# Shaping a nanobody against a DUF4168 protein

A lone phenylalanine sits on one helix of this DUF4168 domain-containing protein from unclassified Betaproteobacteria. It is the only aromatic residue in a mostly helical site, where leucines, methionines and alanines mix with charged side chains.

Target: MKPLLMALLLAVPLPPMAMDVQEAKDYLGQEYAHCANWFLIMREVAARSFPPGLDRNMAMAQQEELAQAAFERSAEATSRETALARAKASMESMKARMQNSLDNLPVIADEYAYPCKALMDSPEARLQFWLEQK

Starting nanobody: QVQLQESGGGLVQAGGSLRLSCAASGNIYVIIDMGWYRQAPGKEREFVASIGLFGDTSYADSVKGRFTISRDNAKNTVYLQMNSLKPEDTAVYYCAVLAWDSGGGRRISRYWGQGTQVTVSS

Computed backbone of the complex, before any changes:
């Protein structure tokens, strides 16, 4: 191999790996679908954590609103059909990991609790994160 | 838009059984709780049974021990097995998707089916 060709290849910085916009939106849509399900699970946690009454009802409603908002963002990032299929498959997976019991919530909590809050609060930052991957 | 389609109603003798089905279709992501209500002529619509995301059930006192609610999440379908039917069970049975109203903190029926008639003859 010629020394000049080796030097030229070594002198050119490797371009940063970048994800195209549609692929980044696809990953974001999947994250939103998972978080929509996380908020539905948190609704069930609220139902068990509060005594019957207005405070319980309000806590459950808040989680339902977060779940609906996350699902809508998933659908905007991809499509309603894709978002629905992902949400259904993800819920089956999450319930299986918990062995269909909220007593096992800690099995998945670290994966979803803070990351889903961060995603809902700063969606632009998460989109930028994906655009910089690959 | 969610569509609920009930089936399985009909005429049955007292002591008999019926199985109602309710299939949900459309953009149905936030279907956490599904349930059954009924309305007899001249009466208000009343709660019968509900089932939650993890299979937790609730029943009206008048049907406990006779009715069993179940769901198939893969098909988005809920079932009401009605045994030991009485003339008092005669009503139009409605399937519903239930949610909580964040503004008022109350249980609401977000979507309703068209209803299926159940008639129990003595």
């Amino acid at each position: 191999m010629k020394p000049l060709l080796m030097a030229l290849l070594l002198a050119v910085p490797l371009p940063p790996m970048a994800m195209d916009v549609q692929e980044a939106k696809d990953y974001l849509g999947q994250e939103y679908a998972h978080c929509a399900n996380w908020f539905l699970i948190m609704r069930e946690v609220a139902a068990r954590s509060f005594p019957p009454g207005l405070d319980r009802n309000m806590a459950m409603a808040q989680q339902e609103e977060l779940a609906q908002a996350a699902f809508e963002r998933s659908a905007e990032a991809t499509s309603r059909e894709t978002a629905l299929a992902r949400a259904k498959a993800s819920m089956e997976s999450m319930k299986a990991r918990m062995q269909n019991s909220l007593d096992n919530l800690p099995v998945i909590a670290d994966e979803y609790a803070y990351p889903c809050k961060a995603l809902m609060d700063s969606p632009e930052a998460r989109l930028q994160f994906w655009l910089e991957q690959k | 838009q969610v569509q609920l389609q009930e089936s399985g109603g009909g005429l049955v003798q007292a002591g008999g059984s019926l199985r109602l089905s309710c299939a949900a279709s459309g953009n149905i992501y936030v279907i956490i709780d599904m349930g059954w209500y009924r309305q007899a002529p001249g009466k208000e619509r009343e709660f019968v049974a509900s089932i939650g995301l993890f299979g937790d059930t609730s029943y009206a006192d008048s049907v406990k021990g006779r009715f069993t609610i179940s769901r198939d999440n893969a098909k988005n379908t809920v079932y009401l097995q009605m045994n030991s039917l009485k003339p008092e069970d005669t009503a139009v049975y409605y399937c519903a998707v239930l949610a909580w109203d964040s503004g008022g903190g109350r249980r609401i029926s977000r979507y309703w089916g068209q209803g299926t008639q159940v008639t129990v003859s003595s």

Every structure and binding effect here was computed, and none was measured. Residues are numbered sequentially along each chain, with no antibody scheme. A script chose the changes and applied them to the parent sequence, meaning the best design up to that point.

## F54E

F54, in the binder's CDR2, had no reliable contacts, because the starting nanobody could not be placed confidently on the target. With F54E, predicted binding went down against the parent sequence. The pose remained uncertain, so contacts cannot explain the drop.

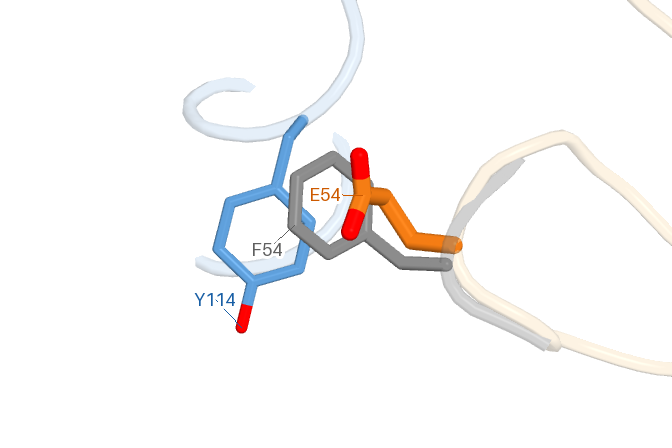
F54E near target Y114, with the old binder laid onto the new pose; close-ups show the old side chain in gray, the new one in orange and target residues in blue. The close-ups each come from a single predicted structure, whose polar contacts are dashed; a bond that most other predictions lack is treated as absent in the text.

## Y29R

Y29, in CDR1, likewise had no known partners. Relative to the parent sequence, modelled binding deteriorated with Y29R. Again, no trustworthy pose emerged to show why.

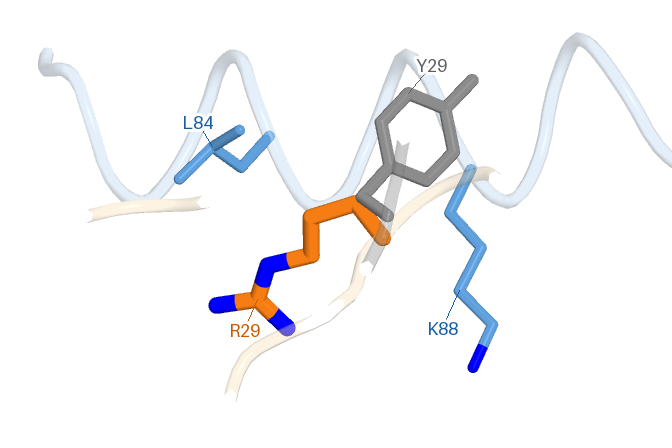
Y29R near target L84 and K88, with the old binder laid onto the new pose.

## D33N/D56N

This variant neutralized two aspartates, D33 in CDR1 and D56 in CDR2, neither with established contacts. The pair appeared beneficial to predicted binding and was carried forward. Neither asparagine touched the target consistently, so the benefit may have been indirect, perhaps through charge or loop shape.

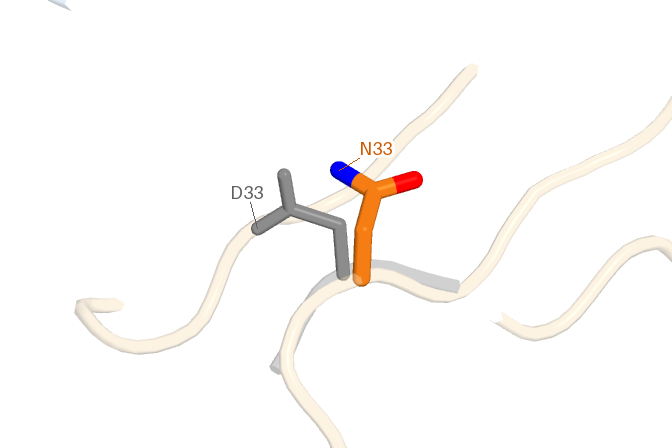
D33N, with the old binder laid onto the new pose and no target residue close enough to draw.

## N56D/R107K

N56 had no lasting contact, while R107 in CDR3 grazed target Q68. In the N56D/R107K variant, the computed interaction was strengthened, and both changes were kept. The restored D56 formed a salt bridge with target R48, K107 still only grazed Q68, and binder Y29 lost its packing on target L40. The salt bridge is a plausible source of the gain, though it was not tested separately.

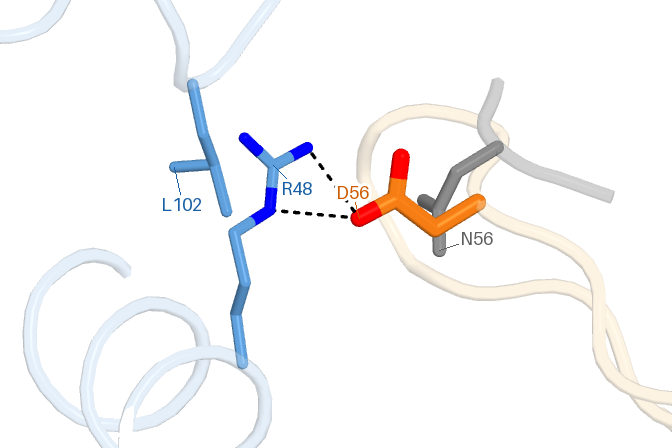
N56D beside target R48 and L102.

## Y29M/S102N

Binder Y29 hydrogen-bonded to target N37 and packed against F71, L84 and A87, while S102 in CDR3 also rested on L84. With Y29M/S102N, predicted binding fell far below that of the parent sequence. The complex no longer had a dependable pose. Methionine lacks tyrosine's ring and hydroxyl, and asparagine is larger than serine, so either change could have been responsible.

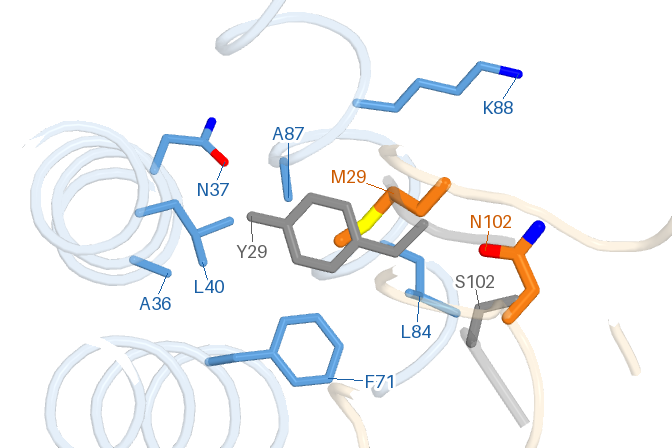
Y29M/S102N with target N37, L40, F71, L84 and A87.

## L53F

L53, in CDR2, lay against target E44 and M91, and its backbone hydrogen-bonded to K95. Modelled binding deteriorated sharply with L53F. The variant could not be placed with confidence, which suggests that a rigid ring fitted poorly where leucine had sat.

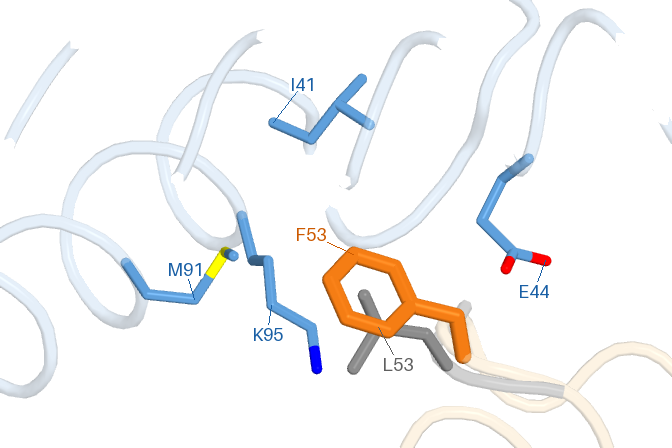
L53F among target I41, E44, M91 and K95.

## W100K

W100, in CDR3, covered target L40, A67, Q68 and F71. W100K appeared highly detrimental to predicted binding. No reliable pose survived, probably because a thin, charged lysine cannot replace a broad ring on this largely hydrophobic patch.

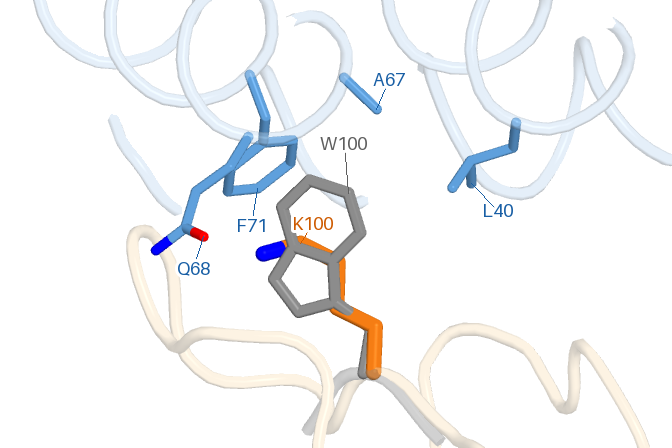
W100K with target L40, A67, Q68 and F71.

## I32F

I32, in CDR1, only brushed target L40, R43 and E44. In the I32F variant, the modelled interaction was strengthened, making it the new parent sequence. F32 packed against L40 and R43, apparently filling space that isoleucine could not reach. Binder Y29 and V30 also settled onto target L40, and binder R106 onto target E72, although L53 lost contact with target M91.

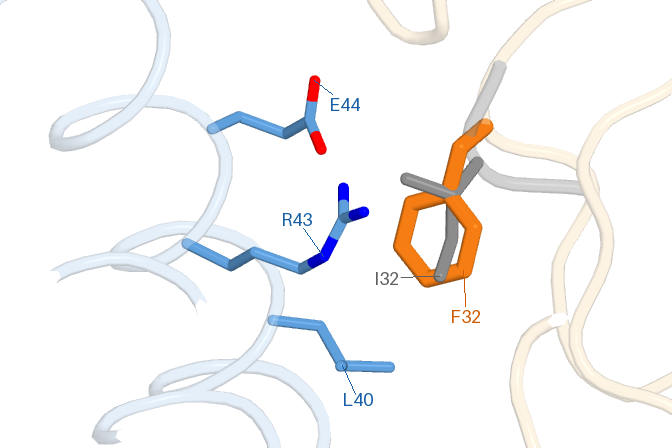
I32F beside target L40, R43 and E44.

## Y29R on the I32F background

Binder Y29 now hydrogen-bonded to target N37, including its backbone, and packed against L40, F71, L84 and A87. With Y29R, computed binding dropped steeply against the parent sequence. The pose became uncertain. Arginine can donate hydrogen bonds, but its charge is probably unwelcome among these hydrophobic residues, especially with target K88 nearby.

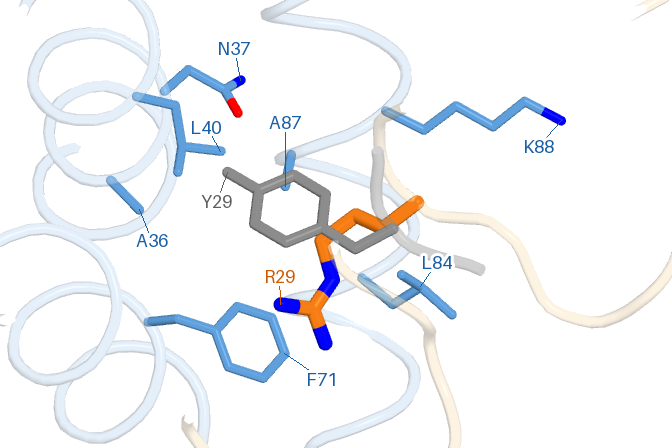
Y29R with target N37, L40, F71, L84, A87 and K88.

## L98D

L98, in the binder's CDR3, made only glancing contact with target R43. Relative to the parent sequence, predicted binding improved with L98D, and the change was retained. D98 had no persistent target contact. Binder V30 also left target L40, and binder R106 lost its packing and salt bridge with target E72. A negative charge near R43 might help at a distance, but the contacts do not explain the gain.

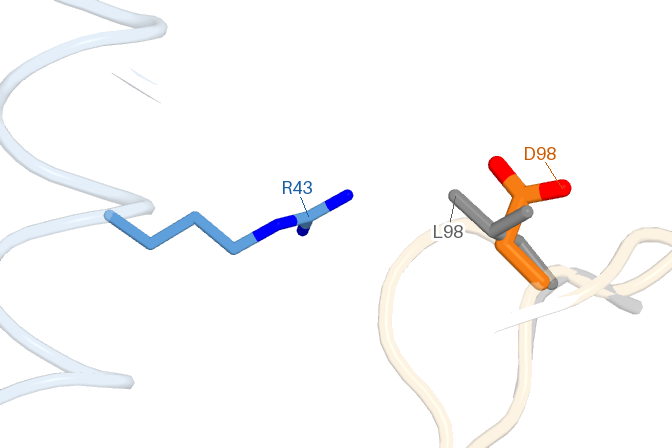
L98D near target R43.

## Y29F

This change removed the hydroxyl from binder Y29, which hydrogen-bonded to target N37 and packed on L40, F71, L84 and A87. Y29F appeared detrimental to modelled binding. F29 kept L40, L84 and A87 and reached K88, but lost F71 and the bond to N37. The ring alone seems enough to hold a pose, with the hydroxyl adding a useful polar anchor.

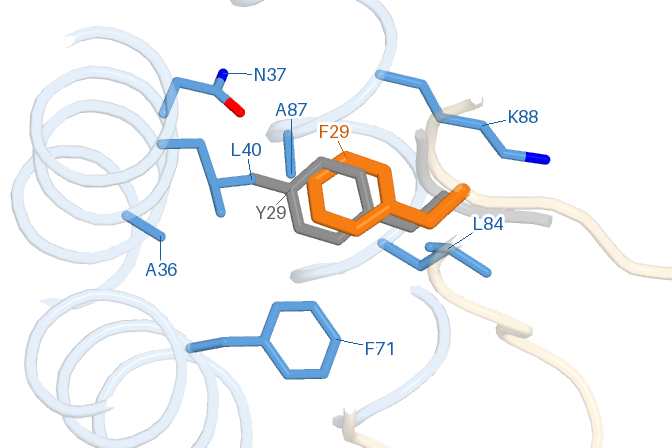
Y29F with target N37, L40, F71, L84, A87 and K88.

## L53F/F54P

Binder L53 held target K95 through packing and a backbone hydrogen bond. Its neighbor F54 nestled among target I41, E44, K95, M98 and the loop residues N100, S101 and L102. In the L53F/F54P variant, the predicted interaction was greatly weakened.

F53 packed on I41, E44, M91 and K95 but lost the hydrogen bond, and P54 reached only the loop. Binder V30 gained target M91, while binder W100 lost target F71. Moving the ring one position along apparently failed to replace F54, although L53F had also fared badly alone.

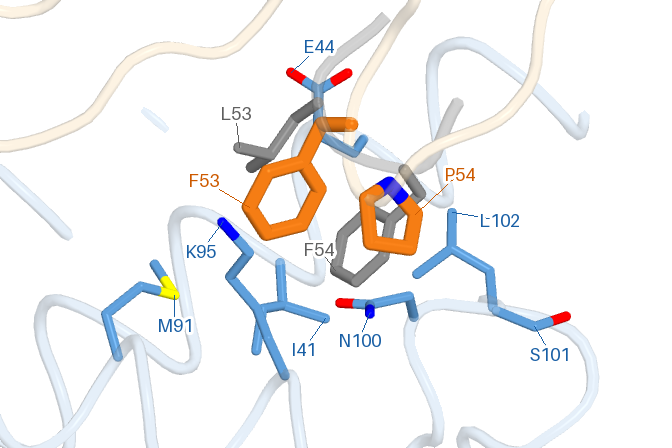
L53F/F54P with target I41, E44, M91, K95 and loop residues N100 to L102.

## F32I/K107R

This variant restored two starting residues. Binder F32 had been packing on target L40 and E44, and K107 skimming E64 and Q68. With F32I/K107R, predicted binding was about level with the parent sequence, which stayed in place. I32 just brushed R43 and E44, R107 grazed E64, and binder F54 lost target E44. The ring at position 32 may matter less in this background, or the two changes may have offset each other.

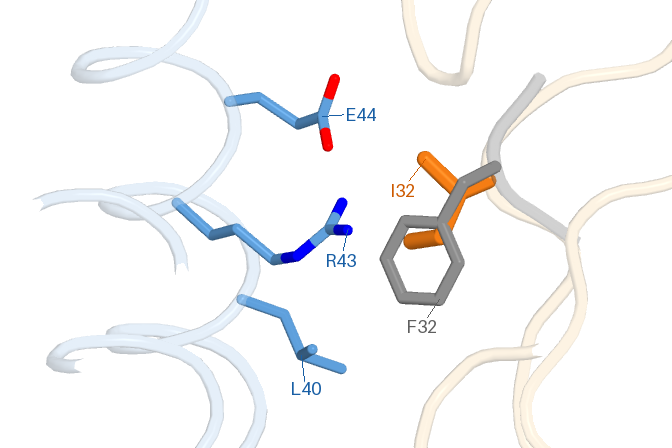
F32I beside target L40, R43 and E44.

## I108K

I108, in CDR3, packed against target R43 and E64, with a backbone hydrogen bond to E64. Computed binding deteriorated markedly with I108K. The lysine formed a salt bridge with E64 but put its positive charge close to R43. Binder F32 gained target R43, while binder W100 lost target F71. Repulsion and the loss of isoleucine's packing probably outweighed the new bridge.

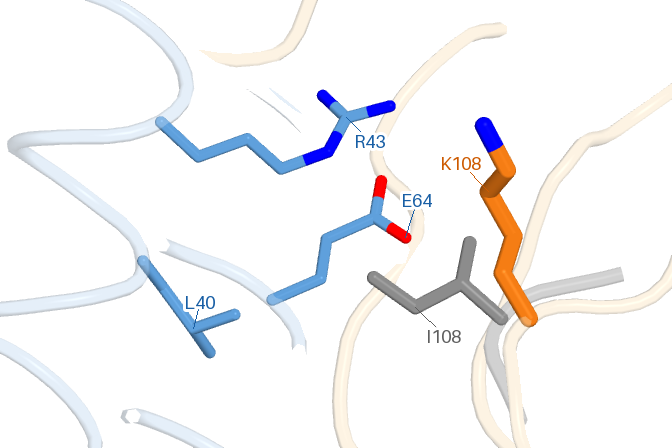
I108K with target L40, R43 and E64.

## L53R

Binder L53 leaned on target K95 and hydrogen-bonded to it through the backbone. L53R appeared severely detrimental to predicted binding. The pose could no longer be trusted. Since phenylalanine also fared badly here, size may be the shared problem, with repulsion from K95 an added cost for arginine.

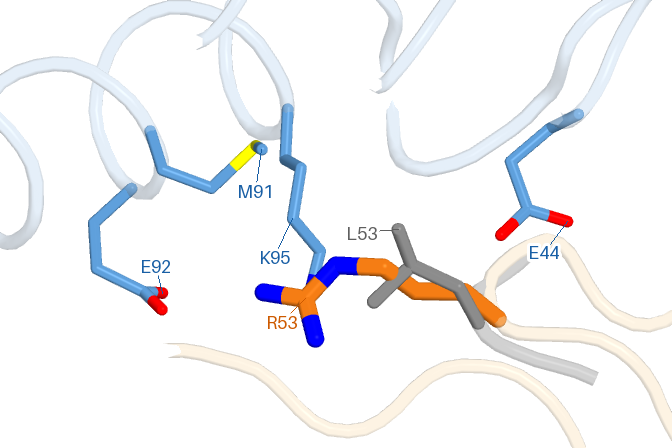
L53R with target E44, M91, E92 and K95.

## F54Y

This change added a hydroxyl to binder F54, which sat among target I41, E44, K95, M98 and N100 to L102. In the F54Y variant, the modelled interaction was much weaker. Y54 lost I41 and S101, and binder L53 lost both its packing and its hydrogen bond with K95. The pocket seems to have little tolerance for an extra polar group, which may have displaced CDR2.

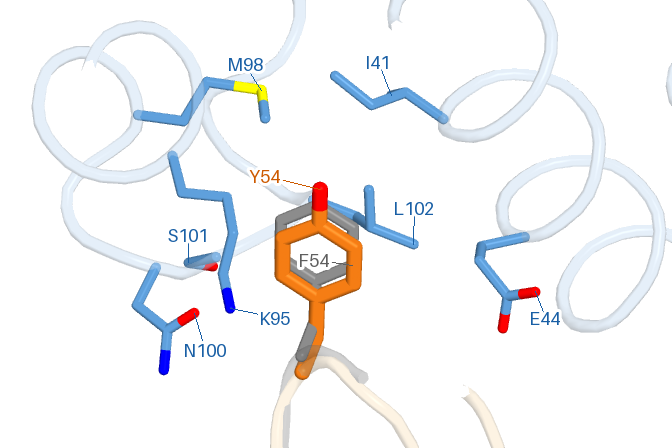
F54Y among target I41, E44, K95, M98 and N100 to L102.

## S102K

Binder S102 rested against target L84. With S102K, predicted binding went down against the parent sequence. K102 hydrogen-bonded to Q68 and packed on F71 and L84, but it approached the like charge of target R80, and binder W100 lost F71. The lysine probably gained its contacts at the tryptophan's expense.

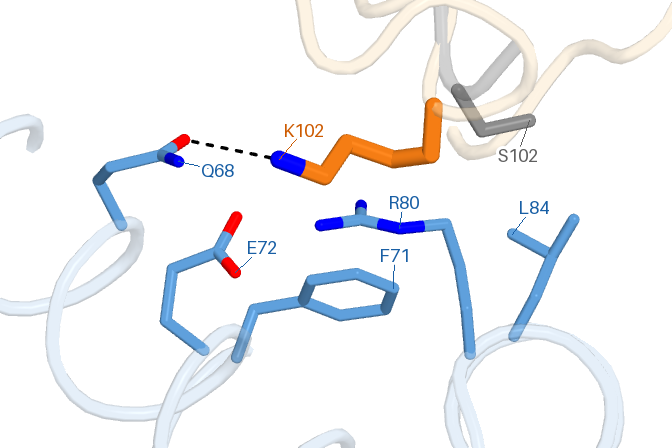
S102K with target Q68, F71, E72, R80 and L84.

## F54K/I108K

Binder F54 filled the pocket between target I41, M98 and the loop, while I108 lay against target R43 and E64. Relative to the parent sequence, computed binding deteriorated drastically with F54K/I108K. No dependable pose remained. Both changes put positive charge near basic target residues, K95 and R43, but I108K was already costly alone, so the share due to F54K is unknown.

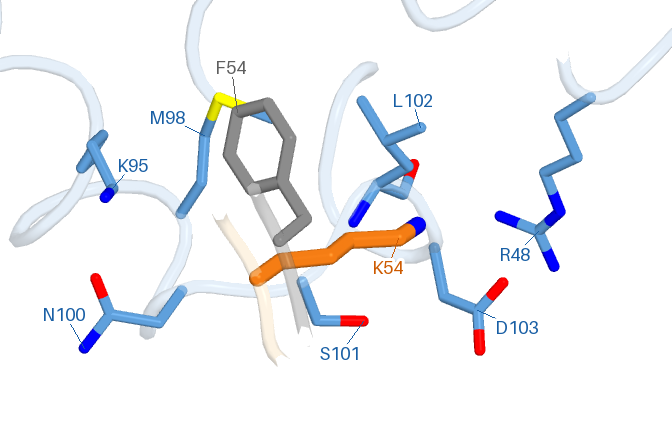
F54K near target R48, K95, M98 and N100 to D103, with the variant laid onto the earlier design's pose.

## The best design

The best design was the parent sequence established by L98D, differing from the start by I32F/D33N/L98D/R107K. Its predicted binding was far better than the starting nanobody's, and its interface was modelled with confidence.

Final nanobody: QVQLQESGGGLVQAGGSLRLSCAASGNIYVIFNMGWYRQAPGKEREFVASIGLFGDTSYADSVKGRFTISRDNAKNTVYLQMNSLKPEDTAVYYCAVDAWDSGGGRKISRYWGQGTQVTVSS

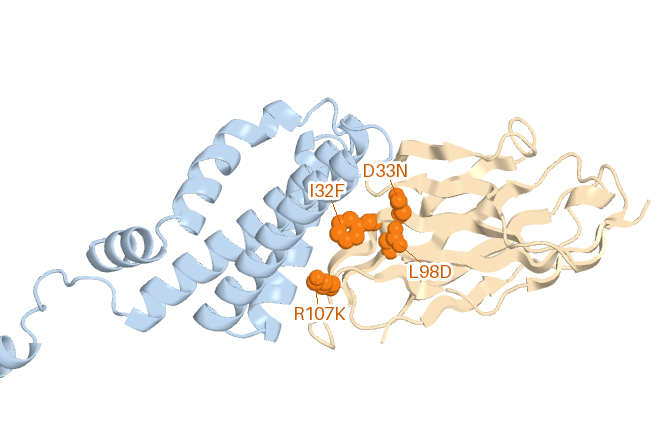
The final complex, with the target in pale blue, the binder in pale orange and the side chains that differ from the start as orange spheres.

## What this target wants

The predictions favor aromatic side chains at three binder positions. Tyrosine at 29 packs on target L40, F71, L84 and A87 while hydrogen-bonding to N37. Tryptophan at 100 covers target L40, A67, Q68 and F71. Phenylalanine at 54 fits between the target's helices and its N100 to L102 loop. The hydroxyl preference is local: position 29 did better with one, and position 54 without.

Around these rings, the models favor leucine at 53 against target K95, isoleucine at 108 against R43 and E64, and a small serine at 102 against L84. Backbone hydrogen bonds from binder I28, L53 and I108 reach target K88, K95 and E64, respectively. Phenylalanine at 32 adds packing on L40, though its advantage is less certain, and the retained N33 and D98 have no steady target contact.

The predictions argue against extra bulk at 53, and against lysine or arginine in place of the packing residues, on a surface that already carries R43, R80, K88 and K95. They favor preserving the existing fit over gaining a salt bridge or hydrogen bond that disturbs it.